Nanobody binder design against the enamine deaminase RidA

The target is RidA (YjgF/YER057c/UK114 family) from Amycolatopsis australiensis: MVTIERQNPPGLHTPPGYHHVTTTTARRTVYLAGQCPLSPAGEVVAGGLARQVAQVASNTAAALAAAGATPADVVRTVIYVVTTERETLSEVWAQLTTSEIAEAFTSASTLLGVAQLGYPGQLVELEVTAALD

The starting nanobody, numbered sequentially along its chain: QVQLVESGGGLVQAGGSLRLSCAASGSIGDIYNMGWYRQAPGKQRELVATILSVGWIYYADSVKGRFTISRDNAKNTVYLQMNSLKPEDTAVYYCRHQALRGTKLLGYWGQGTQVTVSS

All structures and binding effects described here were predicted by computation, and none was measured.

1. The first mutant was Y32V+I57K. In CDR1, Y32 had rested against target loop residues P16 and G17, while I57 in CDR2 only grazed the target helix at E91 and A94. The mutant outperformed the starting design in silico and became the current lead. V32 kept only the G17 contact, K57 stayed peripheral, and binder N33 lost a hydrogen bond to target T97. These contacts do not explain the gain, although a lysine near E91 may have helped electrostatically.

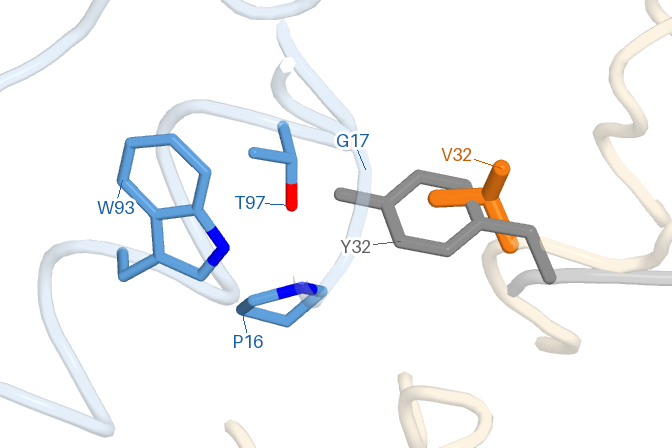
Y32V beside target P16, G17, W93 and T97, with the old side chain gray, the new one orange and target residues blue. Here and below, any dashes link polar atoms that lie close in one sampled model; the discussion ignores those that don't recur across predictions.

2. W56F+L105Y altered two hydrophobic contacts: W56 in CDR2 lay against target P16, S90 and W93, and L105 in CDR3 against A102, E103 and T106. The pair was computed to be strongly unfavorable. With no reliable placement of the nanobody, the effect of shrinking one side chain could not be separated from that of enlarging the other.

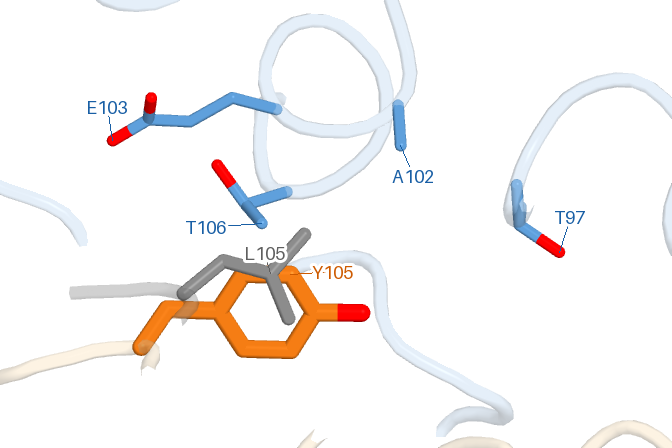
L105Y overlaid on the earlier design's pose, near target T97, A102, E103 and T106.

3. Next came K57I+Y58T+Q98W+T103N. In CDR2, K57 skirted the target helix and Y58 covered target A50, A94 and Q95; in CDR3, Q98 brushed target T97, T98 and A102, and T103 met R6 and H19. This mutant underperformed badly in silico, and its binding mode was uncertain. Isoleucine at 57 had been tolerated at the start, so suspicion fell more on the other three changes.

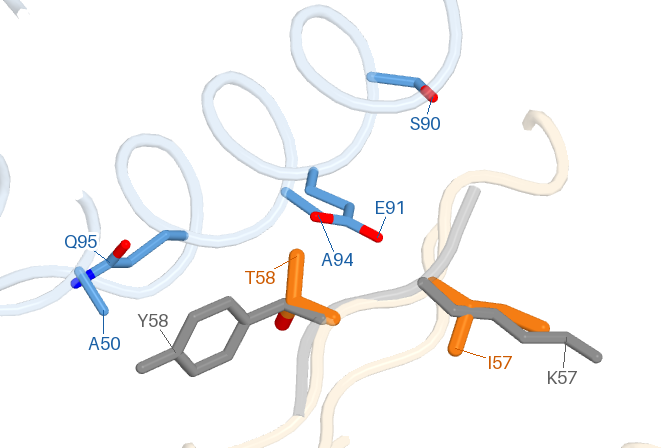
Y58T and K57I overlaid on the earlier design's pose, near target A50, S90, E91, A94 and Q95.

4. L52N+L105N replaced two leucines with polar amides. L52 in CDR2 had sat on target A94, and L105 on A102, E103 and T106. The result was computed to be highly unfavorable. N52 made only glancing contact with target P16 and W93, and N105 kept just E103, to which its backbone hydrogen-bonded. Binder N33 regained its bond to target T97, and W56 and Y58 reached L111 and E91, but N33, Y37 and T50 lost contacts with target T98 or A94. The new contacts probably could not repay the loss of buried nonpolar surface.

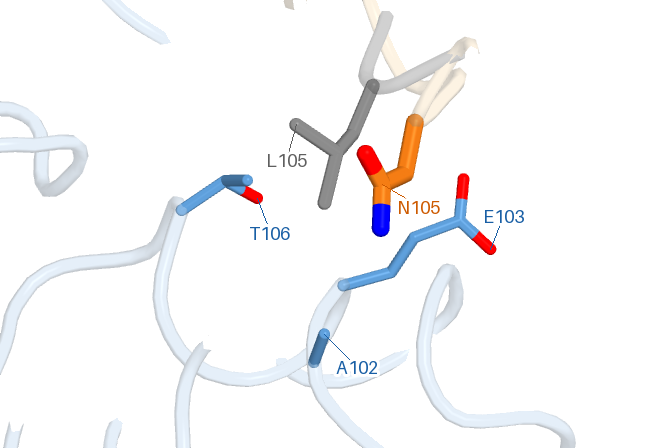
L105N beside target A102, E103 and T106.

5. In L52H+L100F, rings replaced the leucine on target A94 and the CDR3 leucine on target H19. The mutant fell far short of the current lead in silico. No trustworthy complex emerged, but histidine, like asparagine, may have been too polar to sit on the alanine's methyl group. The phenylalanine could also have contributed.

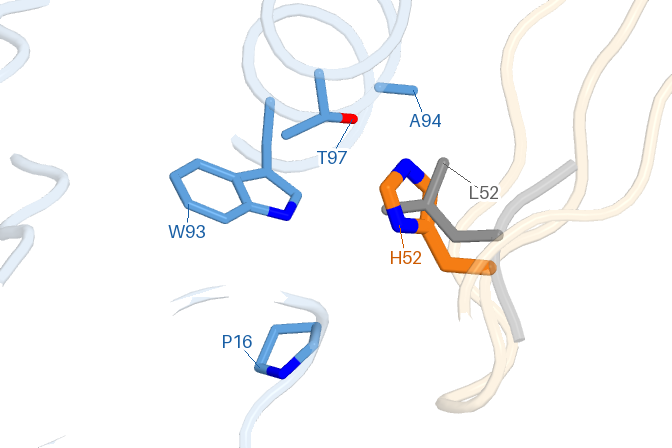
L52H beside target P16, W93, A94 and T97.

6. Y58Q+L105G removed the ring that covered target A50, A94 and Q95 and the whole side chain that met A102, E103 and T106. The changes were computed to be very unfavorable, and the model could not settle on a binding mode. Giving up nonpolar contact in two places was the likely cost, and glycine may also have loosened CDR3.

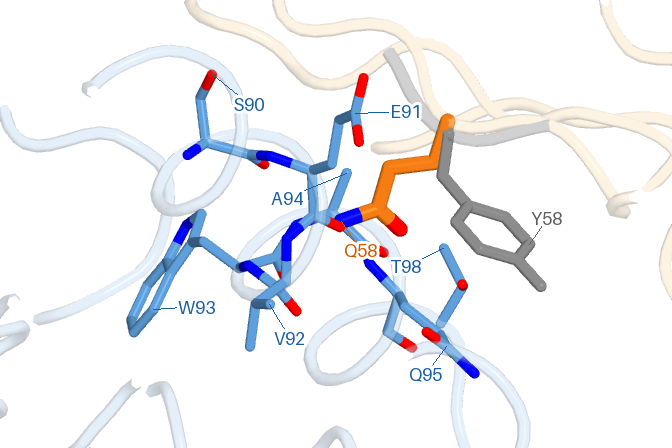
Y58Q overlaid on the earlier design's pose, near target S90 through Q95 and T98.

7. K57H+Y58Q changed neighbors in CDR2, the lysine at the fringe of target S90, E91 and A94 and the tyrosine over A50, A94 and Q95. It underperformed by a wide margin in silico, with no dependable pose. Since L105 was intact this time, the result strengthened the suspicion that a polar side chain at 58 suited the helix poorly, though K57H was not cleared.

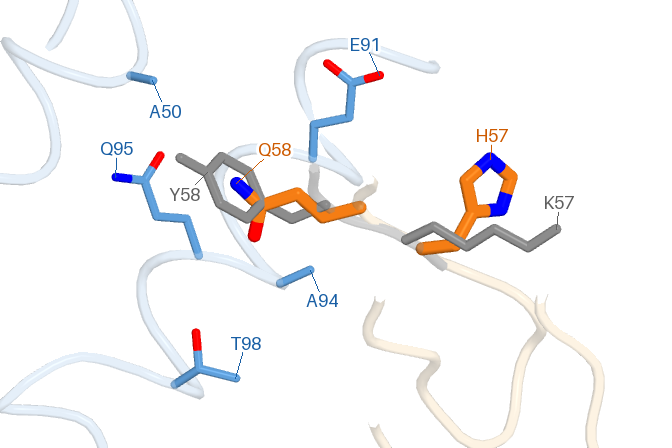
Y58Q and K57H beside target A50, E91, A94, Q95 and T98.

8. Y58L+L105Y swapped residue types between the site on target A50, A94 and Q95 and the site on A102, E103 and T106. The swap was computed to be favorable, and this mutant became the current lead. L58 lay along target E91, A94 and Q95, while Y105 kept the leucine's contacts and added a hydrogen bond to the T97 backbone. Binder L100 reached target T106, although Y37, T50 and T103 lost their respective contacts with T98, A94 and R6. Leucine plausibly preserved the nonpolar cover at 58 while tyrosine added reach at 105, but neither was tested alone. L105Y had also been in mutant 2, so its effect seemed to depend on the accompanying changes.

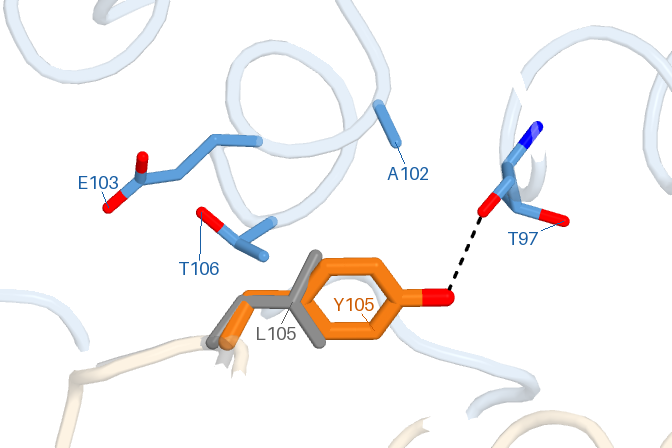
L105Y beside target T97, A102, E103 and T106.

9. L100F+Y105L enlarged the CDR3 residue touching target H19 and T106, and reverted the tyrosine that bonded to T97 and lay against A102, E103 and T106. In silico, the mutant underperformed the current lead substantially. F100 added target G17 to its contacts, but L105 held only T106. Leucine had covered more of this patch in earlier designs, so the new ring at 100 may have shifted the loop.

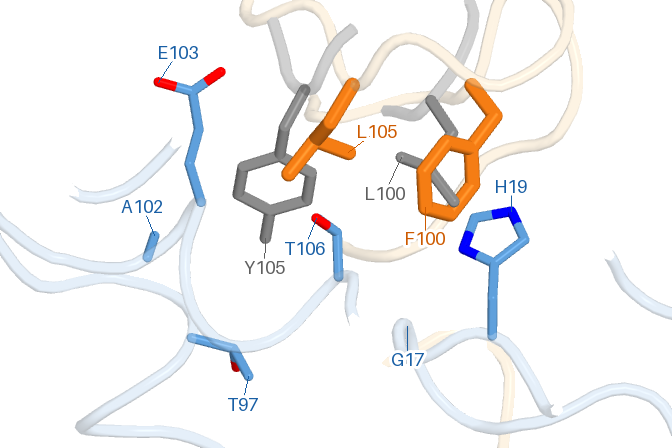
L100F and Y105L beside target G17, H19, T97, A102, E103 and T106.

10. T50H+Y105H put histidines in place of the CDR2 threonine against target T98 and the tyrosine spanning T97, A102, E103 and T106. This combination was computed to be markedly unfavorable and gave no credible pose. A ring may have been too bulky at 50, and histidine would offer less reach and less nonpolar surface than tyrosine at 105.

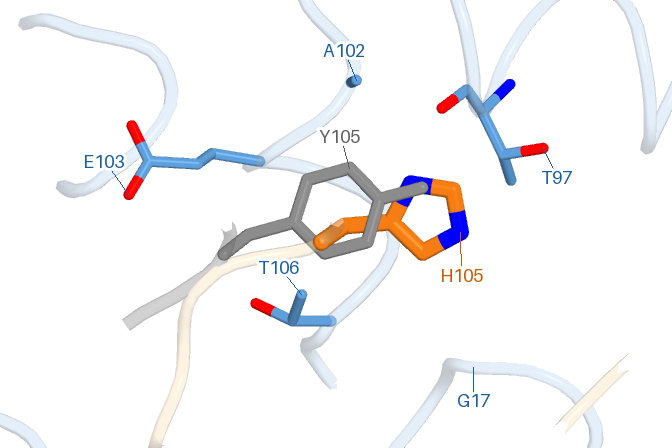
Y105H beside target G17, T97, A102, E103 and T106.

11. V54W+W56Y changed two CDR2 residues that shared target P16, with W56 also touching S90 and W93. The mutant underperformed severely in silico, and its position on the target was unresolved. Tryptophan at 54 may have crowded the proline, or the hydroxyl at 56 may have been buried without a partner.

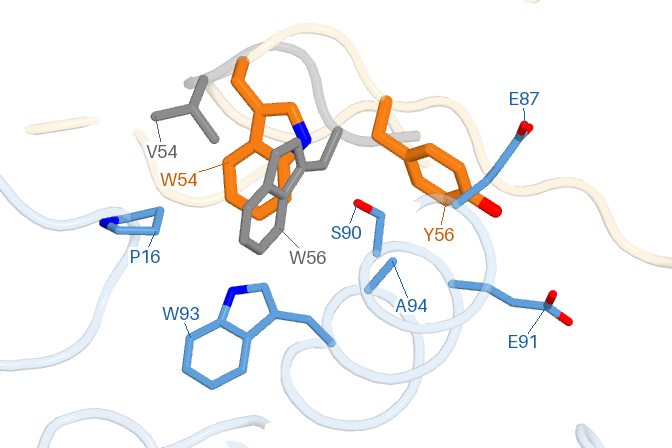
W56Y and V54W beside target P16, E87, S90, E91, W93 and A94.

12. N33D+L100F involved the CDR1 asparagine, which in the current lead hydrogen-bonded to target T97, and the leucine on H19 and T106. The computed effect was strongly unfavorable, with no well-defined complex. Aspartate lacks the amide's hydrogen-bond donor and would bring a charge into the interface, but the recurring L100F was an equally plausible cause.

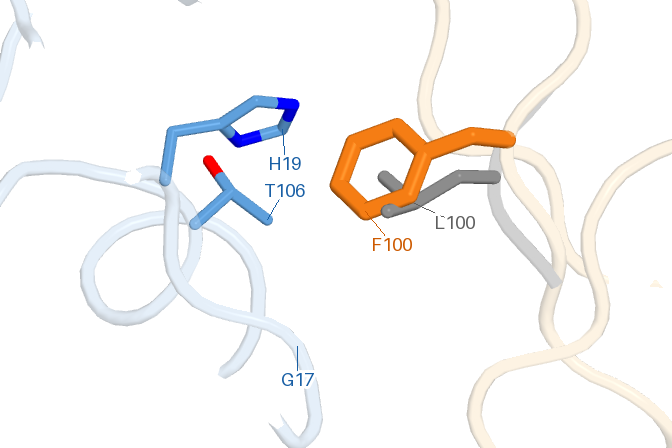
L100F beside target G17, H19 and T106.

13. With T50R+L100S, the threonine on target T98 became long and charged, and the leucine on H19 and T106 became small and polar. The current lead far outperformed this mutant in silico. The pose was unreliable, but arginine, like histidine, may not have fitted at 50, and serine would have surrendered most of the leucine's contact surface.

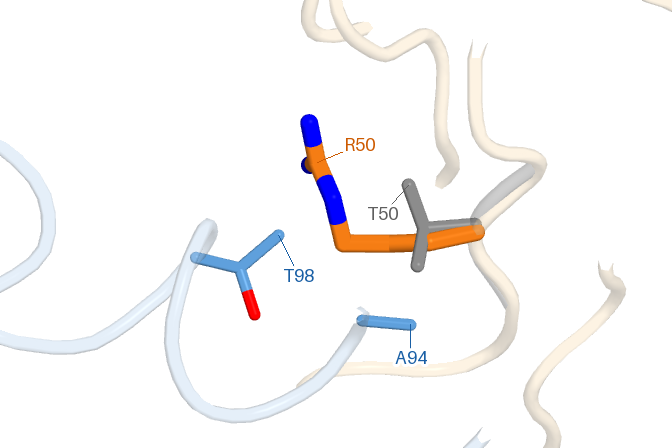
T50R overlaid on the earlier design's pose, near target A94 and T98.

14. V32I+V54D+G55K+W56F combined one CDR1 change with three in CDR2. V32 had touched target G17, V54 had touched P16, G55 had no persistent contact, and W56 lay against P16, S90 and W93. The mutant outperformed the current lead in silico and replaced it. I32 and F56 kept their predecessors' contacts, D54 made no lasting one, and the K55 backbone hydrogen-bonded to target R86 and S90. Binder L52 gained target T97, while Y105 lost its bond to that residue's backbone. The CDR2 turn may have seated better against the helix, though no single change could be credited. W56F and Y105, the pairing of mutant 2, were tolerated together in this background.

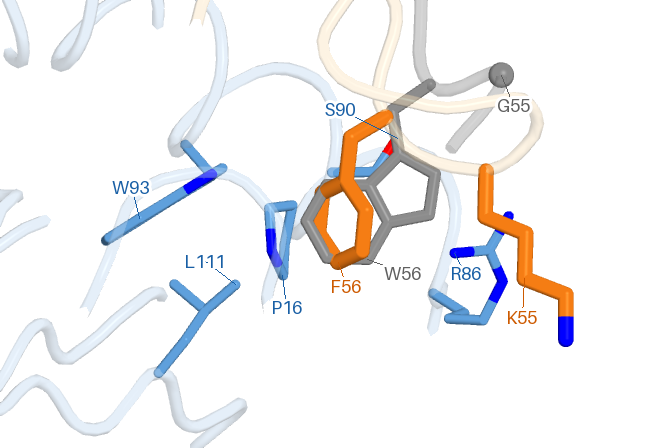
W56F and G55K beside target P16, R86, S90, W93 and L111.

15. N33I+S53D+L100F+Y105L spanned all three CDRs. N33 bonded to target T97, S53 and L100 lightly touched P16 and H19 respectively, and Y105 rested on E103 and T106. Together the changes were computed to be highly unfavorable, leaving the binding mode in doubt. Isoleucine could not supply the side-chain hydrogen bond at 33, and the CDR3 pair had already fared poorly in mutant 9.

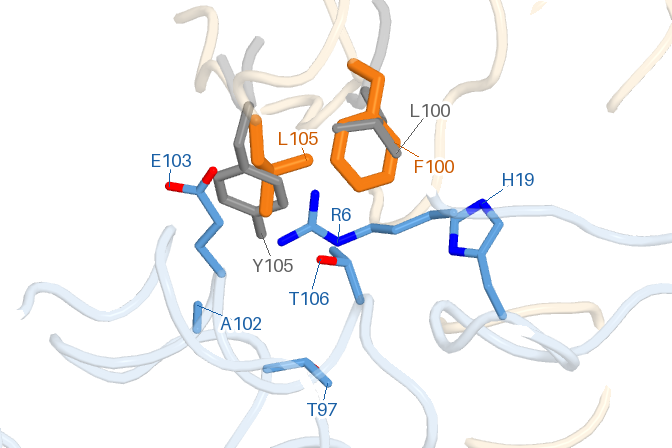
Y105L and L100F overlaid on the earlier design's pose, near target R6, H19, T97, A102, E103 and T106.

16. S53R+L100F enlarged two residues that only skimmed the target, at P16 and H19 respectively. It underperformed heavily in silico and could not be placed with confidence. Such slight contacts did not explain the loss, but both positions may have mattered for loop shape.

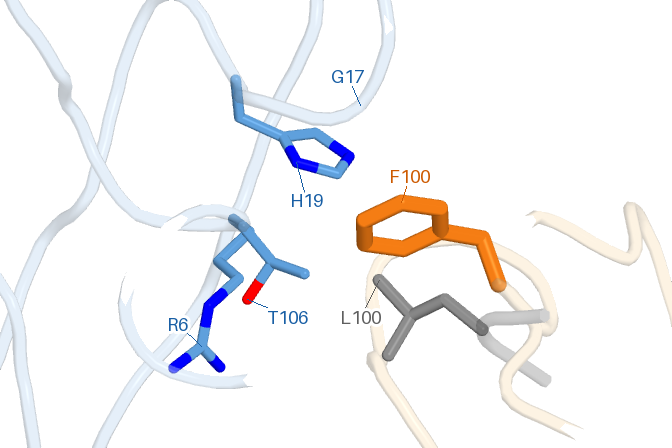
L100F beside target R6, G17, H19 and T106.

17. L52Y+F56T+L58H+Q98Y changed residues along the target helix. L52 touched target P16, W93, A94 and T97; F56 touched P16, S90 and W93; L58 touched E91, A94 and Q95; and Q98 bonded to the T97 backbone. The mutant was computed to be far less favorable than the current lead, with no convincing pose. Making three hydrophobic contacts more polar while replacing a hydrogen-bonding amide probably disrupted the core of the interface.

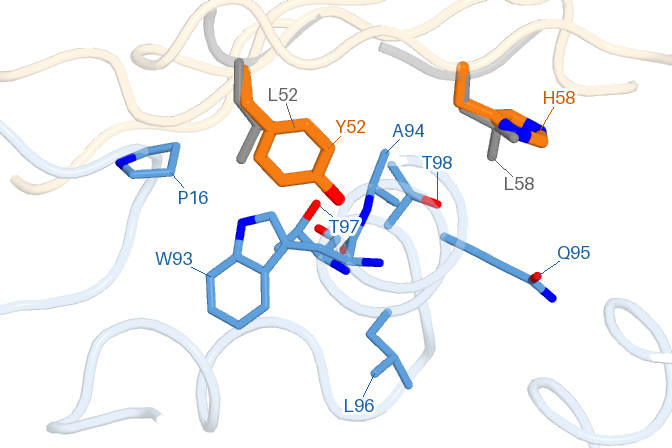
L52Y and L58H overlaid on the earlier design's pose, near target P16 and W93 through T98.

The best design overall was mutant 14, which carried Y32I+V54D+G55K+W56F+I57K+Y58L+L105Y relative to the start. It greatly outperformed the starting nanobody in silico, and its interface was predicted with confidence.

Its sequence: QVQLVESGGGLVQAGGSLRLSCAASGSIGDIINMGWYRQAPGKQRELVATILSDKFKLYADSVKGRFTISRDNAKNTVYLQMNSLKPEDTAVYYCRHQALRGTKYLGYWGQGTQVTVSS

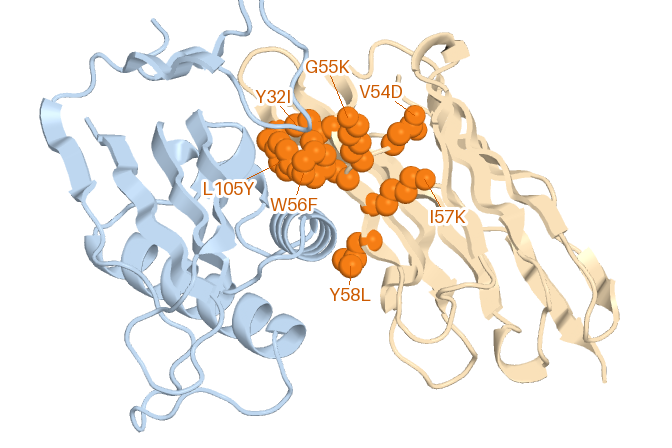
The final complex, with the target pale blue, the binder pale orange and side chains that differ from the start as orange spheres.

The predictions favored a binder that laid nonpolar CDR2 side chains across the target's S90 to T98 helix and the nearby P16. That meant leucine at binder position 52, phenylalanine or tryptophan at 56, and leucine or tyrosine at 58, with the compact T50 against target T98. In CDR3, tyrosine at 105, or leucine in the earlier designs, covered target E103 and T106, and in CDR1 an aliphatic residue at 32 sufficed against G17. Polar contacts completed the modelled interface: binder N33 and Q98 bonded to target T97, the backbone at 55 bonded to R86 and S90, and the unchanged framework K64 formed a salt bridge with E91.

The predictions argued against small or polar replacements at binder positions 52, 58 and 105, bulky residues at 50 and 98, charges at 53, and replacing N33 or L100. Every mutant carrying L100F was computed to be strongly unfavorable. Because changes always came in combination, these preferences remained inferences, and a change that accompanied a loss in one background sometimes belonged to a gain in another.